Mutating a minibinder against a LURP-one-related protein

The starting design was a 64-residue, three-helix minibinder, and its target was a LURP-one-related family protein from Mycoplasmatota, possibly a single domain of it. All structures and binding effects described here were computed, and none was measured.

Target sequence: MIKLYIPRKKFTFNHHADIIDVNEQVLYHFGTSFFKGRLSLIKNGKILYTANLKFNFRRTFEISQNGEIVCTVKAKSIFNPYDYYIESDLGDFLVVGKPRIEKFDIMDDHKLVLSVIKDTERKYAKIIEVDESHIAFLLMLMFTLIVAADYDPGLE

Starting binder: SEVDKAIKRVLKQAAQHPPSIDLVQQVIDDIKAYLARHPDASEETKQKLRDLLQKMKAMKAALQ

Folding the sequences together gives this model.
């Protein structure tokens, strides 16, 4: 697993974020047009993944790569828009912890593949540990879970 | 309450987009599961959920 970071500065997680390494080199960009329900992960100006909000009774995001759906993030019930199931042929993913407070792990068949933690030294907004074999997809899944769980029913 | 917000959201979304039978069935299943998990919910809450359940069952029947 490698460590990646999200800078503290003027970033709010729901808009735009740089994802940087230990040398503060920008590796990825996360963008959201949440009003339209679209999320993007970008590297070197190229969109690697998108996530689109569907109009479903259970709140649902579909993650796509090259126009093909590779993962679905679906609320566990119409009465619980804060907890989500992950459905994907890429793995048996499970969320452990609380995406709503951005403190959680992603497991793949009992293996830890991503962890989000607060920086106790307050140098960064977030510290991410991620498995190297599917880094971009796992980052996209992490962002999608965080955006999905930051649901405000008062805005509907 | 969270139940009131969920009911309002379901009815608003159903009015905006014709749902599939599968999506209607998901709502039916969620209501039944909620009632089974919350036997101590207020009678007002239970009645609101029974009313929504009947609306969803009627919608499912109309789509078949």
């Amino acid at each position: 697993m490698i460590k990646l970071y999200i800078p503290r500065k003027k970033f709010t997680f729901n808009h735009h974020a740089d994802i940087i390494d230990v040398n503060e080199q920008v590796l990825y960009h996360f963008g959201t047009s949440f009003f339209k329900g679209r999320l993007s992960l970008i590297k070197n100006g190229k969109i690697l993944y998108t996530a689109n909000l569907k109009f479903n009774f259970r709140r649902t995001f579909e993650i796509s790569q090259n126009g093909e759906i590779v993962c679905t993030v679906k609320a566990k019930s119409i009465f619980n828009p804060y907890d989500y199931y992950i459905e994907s042929d890429l793995g048996d993913f499970l969320v452990v912890g609380k995406p709503r407070i951005e403190k959680f792990d992603i497991m793949d068949d009992h293996k830890l593949v991503l962890s989000v933690i607060k920086d106790t030294e307050r140098k960064y907004a977030k510290i991410i540990e991620v498995d190297e074999s599917h880094i971009a997809f796992l980052l996209m899944l992490m962002f999608t879970l965080i955006v999905a769980a930051d649901y405000d029913p008062g805005l509907e | 309450s969270e139940v009131d917000k969920a009911i309002k959201r379901v009815l608003k979304q159903a009015a905006q987009h014709p749902p599939s039978i599968d999506l209607v069935q998901q709502v039916i299943d969620d209501i039944k599961a909620y009632l089974a998990r919350h036997p101590d919910a207020s009678e007002e809450t239970k009645q609101k959920l029974r009313d929504l359940l009947q609306k969803m069952k009627a919608m499912k029947a109309a789509l078949q």

The binder sat mainly against target loops, using its first two helices. Binder V10, Q13, A14, P19, L23 and V27 surrounded target F57, while binder V3, A6, I31, Y34 and L49 gathered around target F79. Binder D30 formed a salt bridge with target R58 and a hydrogen bond to the backbone of target I78. Binder R9 hydrogen-bonded to that backbone too, and to target Y151. Each step mutated the current lead, meaning the best design so far, and was compared with it.

1. V10→H, in helix 1, was predicted to bind worse. Valine had rested against target F57, whereas the histidine variant could not be placed reliably on the target. A larger, more polar ring may fit poorly beside that phenylalanine, though there were no dependable contacts to check. V10 stayed.

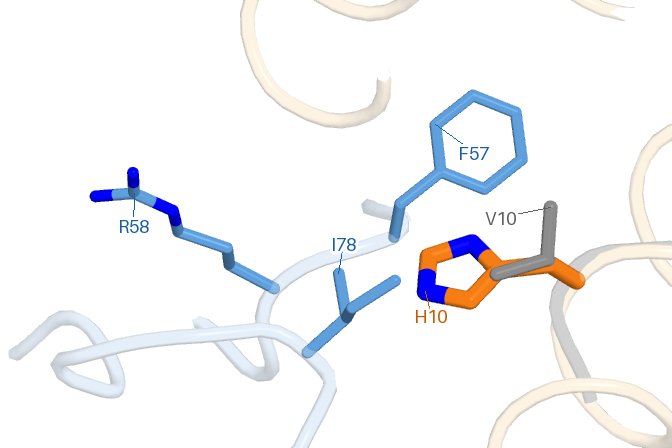
V10→H overlaid on the earlier pose near target F57, R58 and I78, with the old side chain gray, the new one orange and target residues blue. Dashes in these pictures mark polar contacts in a single prediction; the text follows the consensus of the predictions, so the two can differ.

2. With Q13→N, also in helix 1, predicted binding was worse. Glutamine had touched target F57, and the variant had no trustworthy binding geometry. Asparagine keeps the amide but is one carbon shorter, so reach may matter here. The starting design remained the lead.

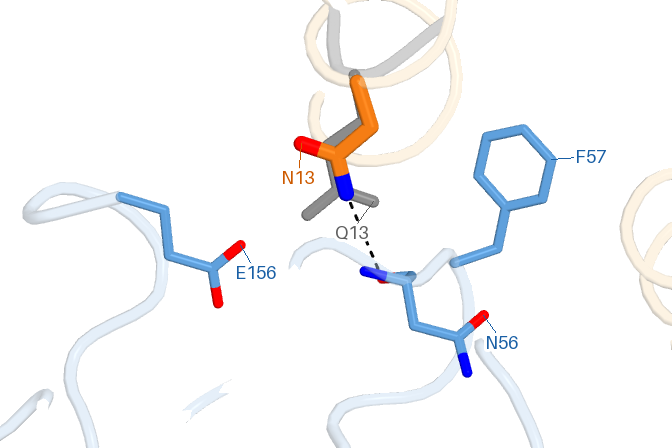
Q13→N with target N56, F57 and E156.

3. L23→N, in helix 2, was predicted to bind far better. Leucine had lain against target N56 and F57. Asparagine kept that contact and added a hydrogen bond to the F57 backbone, while binder Q13 gained one to the N56 backbone. Loops often leave backbone groups exposed, and an amide can pair with them as leucine's side chain cannot, which probably explains the gain. N23 was carried forward.

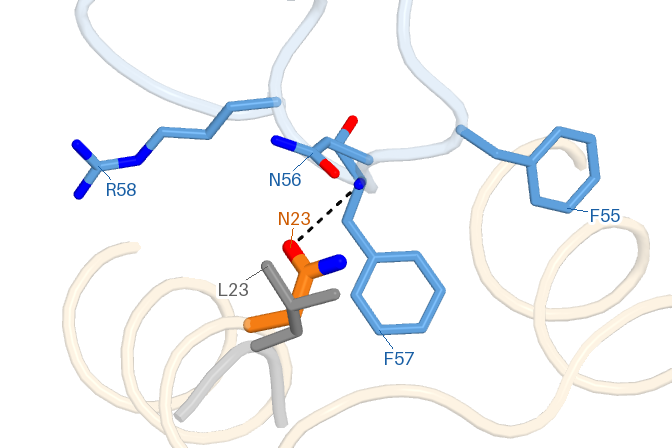
L23→N beside target F55, N56, F57 and R58.

4. R9→F, in helix 1, gave a design predicted to bind worse. Arginine had hydrogen-bonded to target Y151 and the I78 backbone. Phenylalanine touched target F57, Y151 and P153 but made no hydrogen bonds, and binder K5 lost contact with P153. The new nonpolar contacts apparently did not make up for these losses, and R9 was retained.

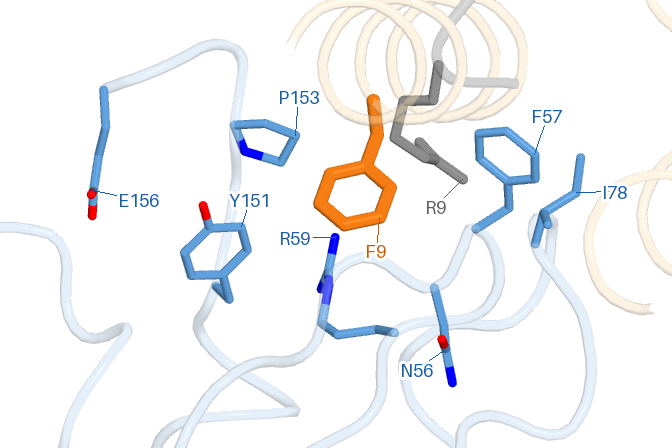
R9→F among target F57, I78, Y151 and P153.

5. K5→L in helix 1 and Q26→E in helix 2 were together predicted to bind better. Leucine touched target P153, as lysine had, offering the proline ring a wholly nonpolar partner. Glutamate kept the glutamine's contact with target R58 and added a salt bridge to target K74. An acid plausibly suits this basic patch, but neither mutation was tested alone, so the gain belongs to the pair. Both entered the lead.

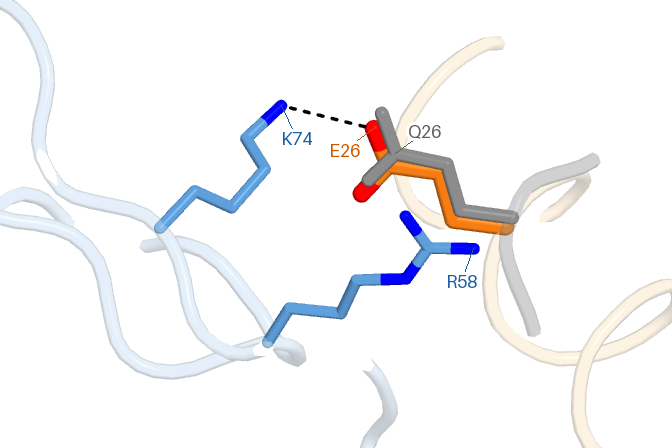
Q26→E with target R58 and K74.

6. The model predicted worse binding for I31→R, in helix 2. Both side chains touched target F79. Binder E2 gained contact with target Y82, binder I7 with F79, and binder R9 a hydrogen bond to the target N56 backbone. However, binder V3 left F79, and binder E26 lost both R58 and its salt bridge to K74. A long, charged residue in this largely hydrophobic cluster may have shifted the binder's seating. I31 stayed.

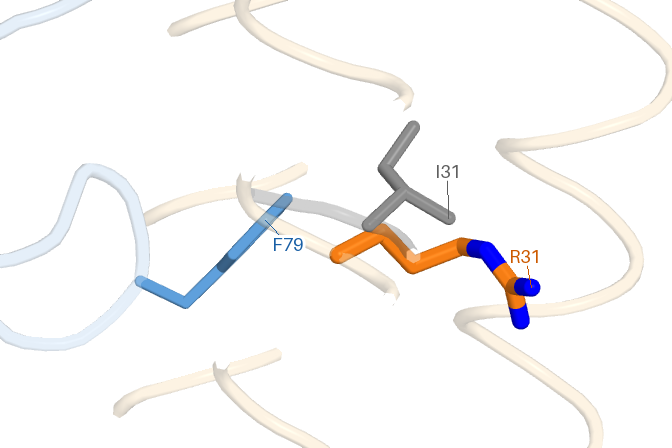
I31→R next to target F79.

7. V3→F in helix 1, combined with N23→H in helix 2, was predicted to bind far worse. Phenylalanine met target F79, as valine had. In the current lead's model, N23 hydrogen-bonded to target N56 and the F55 backbone; histidine still touched N56 and F57 but lacked those bonds. Binder Q13 also lost its bond to the N56 backbone, and binder R9 fitted less closely against target Y151. The lost polar network is a plausible cause, although extra bulk at position 3 could have contributed. Neither mutation was kept.

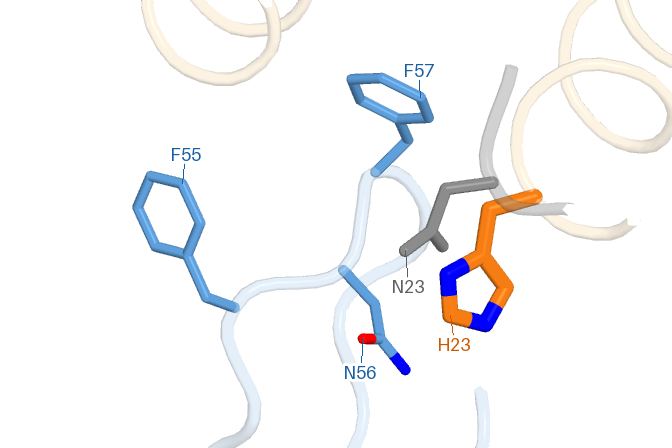
N23→H against target F55, N56 and F57.

8. For Q13→M, the prediction was better binding. Glutamine had touched target F57 and hydrogen-bonded to the N56 backbone. Methionine gave up that bond but lay along F55, N56 and F57. Binder R9 gained a bond to the N56 backbone while fitting less closely against Y151, and binder Q16 reached F55. Taken with step 2, this suggests that position 13 benefits from length, and that a flexible, nonpolar chain suits the nearby aromatic rings. M13 joined the lead.

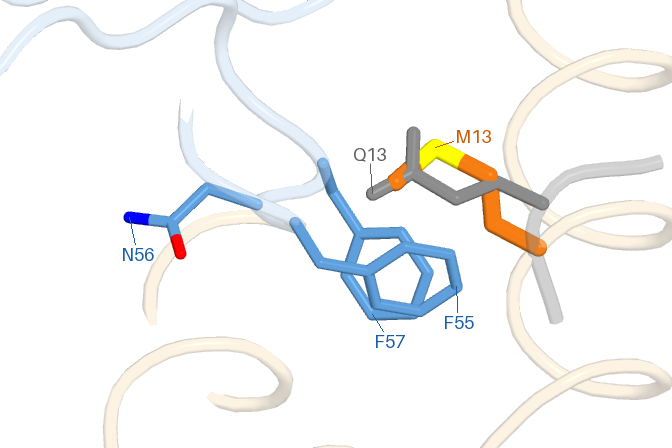
Q13→M alongside target F55, N56 and F57.

9. L5→A and R9→W, both in helix 1, yielded far worse predicted binding. Alanine lost leucine's contact with target P153. Tryptophan kept arginine's hydrogen bonds to the target N56 and F57 backbone and touched F57, Y151 and L155, but no longer hydrogen-bonded to Y151. Binder A6 and V10 gained contact with target I78, while binder M13 and N23 lost N56 and Q16 lost F55. The bulky ring may have displaced the binder from that loop, though its effect could not be separated from the shortening at position 5. L5 and R9 remained.

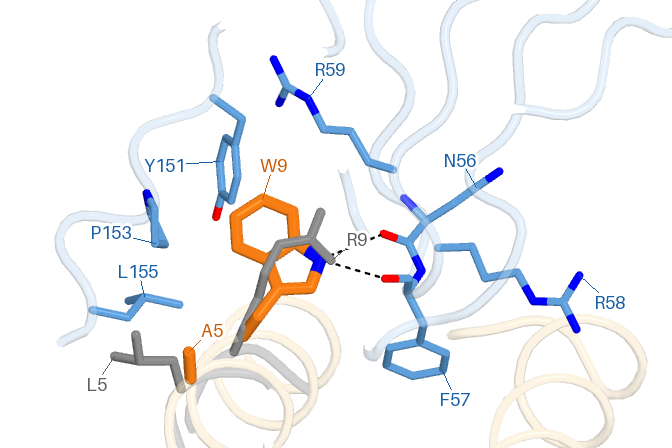
R9→W and L5→A near target N56, F57, Y151, P153 and L155.

10. D30→E, in helix 2, was predicted to bind worse. Glutamate preserved the salt bridge to target R58 and the bond to the I78 backbone, but lost contact with F79, as did binder I31. Binder R9 now touched target R59 and Y151 without its hydrogen bond to Y151, and binder Q16 left F55. Since the charge was unchanged, the extra carbon probably disturbed the spacing. D30 was kept.

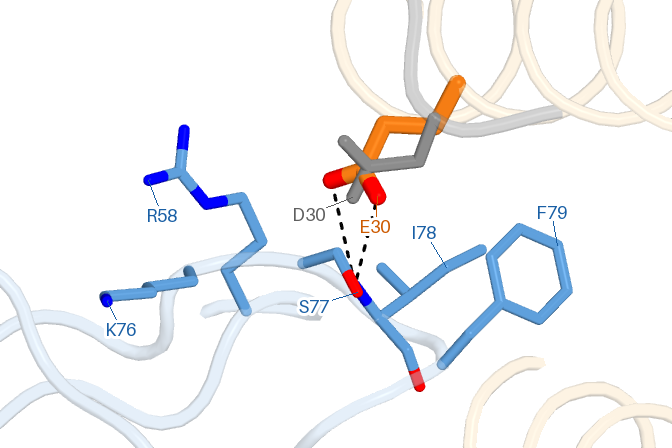
D30→E with target R58, S77, I78 and F79.

11. P19→A, in the loop after helix 1, and Y34→F, in helix 2, left predicted binding about the same. Alanine touched target F57 as proline had, and phenylalanine replaced tyrosine against target F79. Neither the proline ring nor the tyrosine hydroxyl seemed essential, although opposing effects could have cancelled. The lead did not change.

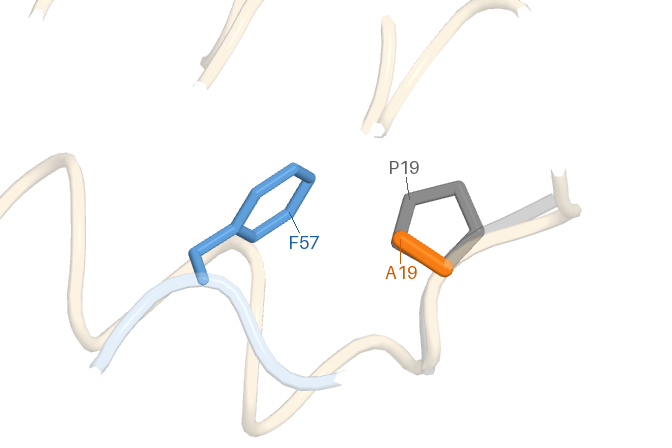
P19→A beside target F57.

12. Predicted binding was far worse with D30→W. Aspartate had lain against target S77, I78 and F79 while bonding to R58 and the I78 backbone; the variant found no reliable placement. Tryptophan removes the charge and adds much bulk, probably at a site where even glutamate fitted less well. It was not kept.

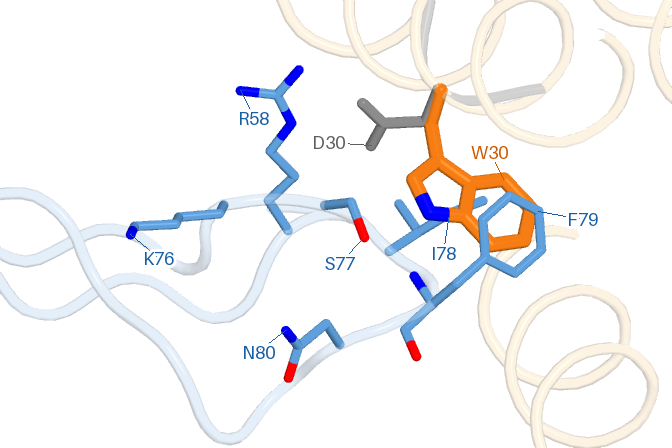
D30→W overlaid on the earlier pose near target R58, S77, I78 and F79.

13. N23→L together with D30→Y was predicted to bind far worse, and the binder's position was left uncertain. Leucine reversed step 3, removing the amide that bonded to the target F57 backbone, and tyrosine removed the acid that paired with target R58. Both losses probably mattered, but their shares are unknown. N23 and D30 stayed.

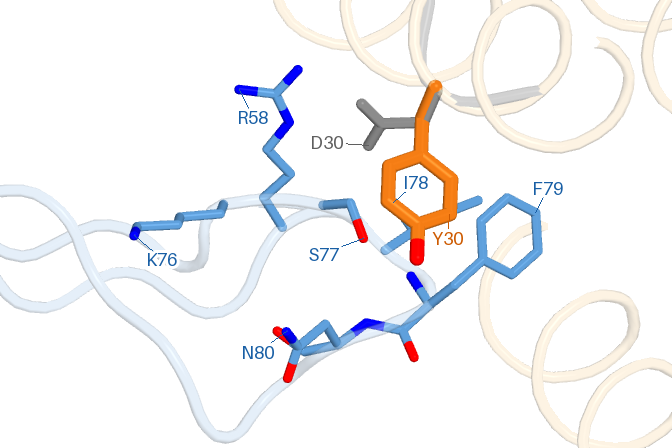
D30→Y overlaid on the earlier pose near target R58, S77, I78 and F79.

14. E2→H, at the start of helix 1, made little difference to predicted binding. Glutamate had only grazed target F79 and Y82. Histidine settled against Y82, and binder L5 gained contact with target G154. These contacts at the rim of the interface seemed to add little, and E2 was retained.

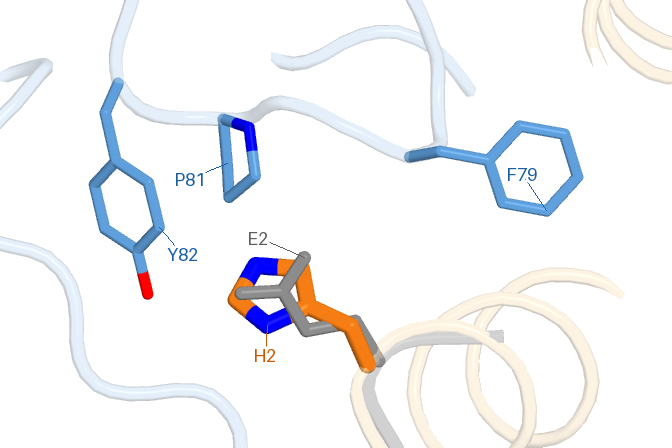
E2→H near target F79, P81 and Y82.

15. Y34→L was predicted to bind about as well as the current lead. Leucine took over tyrosine's contact with target F79. Along with step 11, this suggests that a sizeable hydrophobic side chain suffices here, aromatic or not. The lead kept Y34.

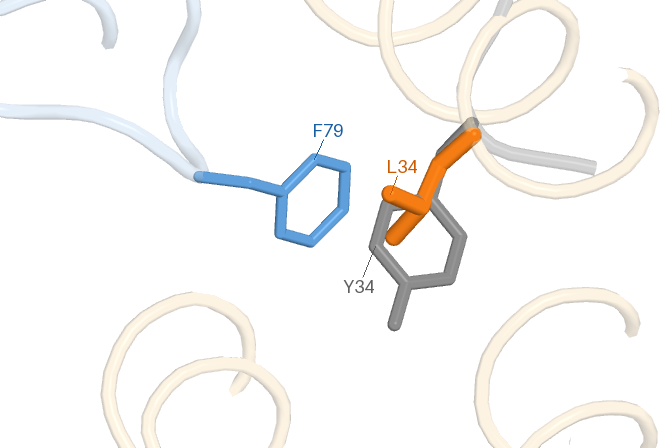
Y34→L against target F79.

16. V24→E, in helix 2, led to worse predicted binding. Valine had scarcely reached target F57, while glutamate lay against it. Binder M56 also gained contact with F57 and binder V10 with target I78, but binder Q16 lost F55. The contacts do not clearly explain the result, though a charge beside a hydrophobic ring may be costly. V24 stayed.

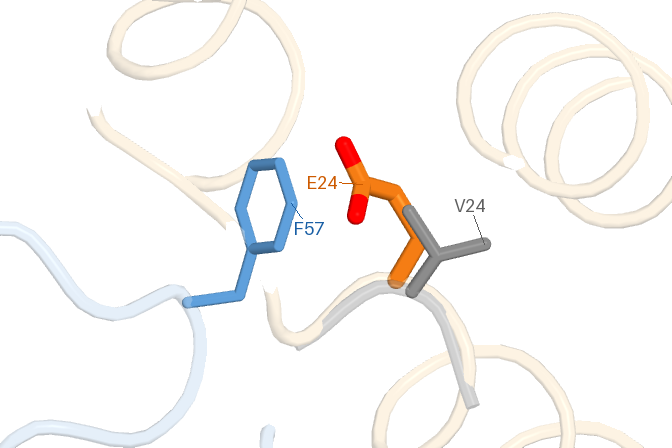
V24→E next to target F57.

The best design overall was the lead from step 8, carrying K5→L, Q13→M, L23→N and Q26→E. It was predicted to bind far better than the starting design, with a confidently modelled interface.

Final binder: SEVDLAIKRVLKMAAQHPPSIDNVQEVIDDIKAYLARHPDASEETKQKLRDLLQKMKAMKAALQ

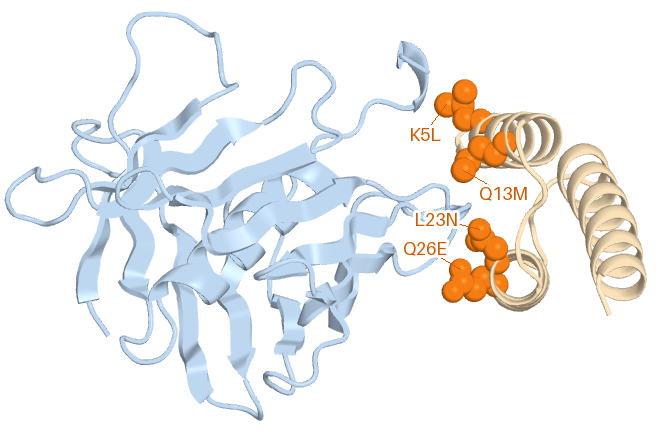
The final complex, with the target pale blue, the binder pale orange and side chains that differ from the start as orange spheres.

For this target, the predictions favor mostly nonpolar cover for target F57 and F79, supported by well-placed polar bonds. Around F57, they favor a compact V10 and a long, flexible M13 that also reaches target F55. Around F79, they favor I31 over arginine, while binder position 34 accepts tyrosine, phenylalanine or leucine. The key polar residues on the binder appear to be N23 for the target's F55–F57 loop, R9 for that loop's backbone and Y151, and the short acid D30 for R58 and the I78 backbone. Binder L5 against target P153 and E26 against target K74 are favored as a pair, and position 2 appears tolerant. The predictions argue against aromatic rings at binder positions 9 and 30, histidine at 10, a shorter chain at 13, a longer acid at 30, loss of the amide at 23, and glutamate at 24 or arginine at 31, where they would place a charge against the target's phenylalanines.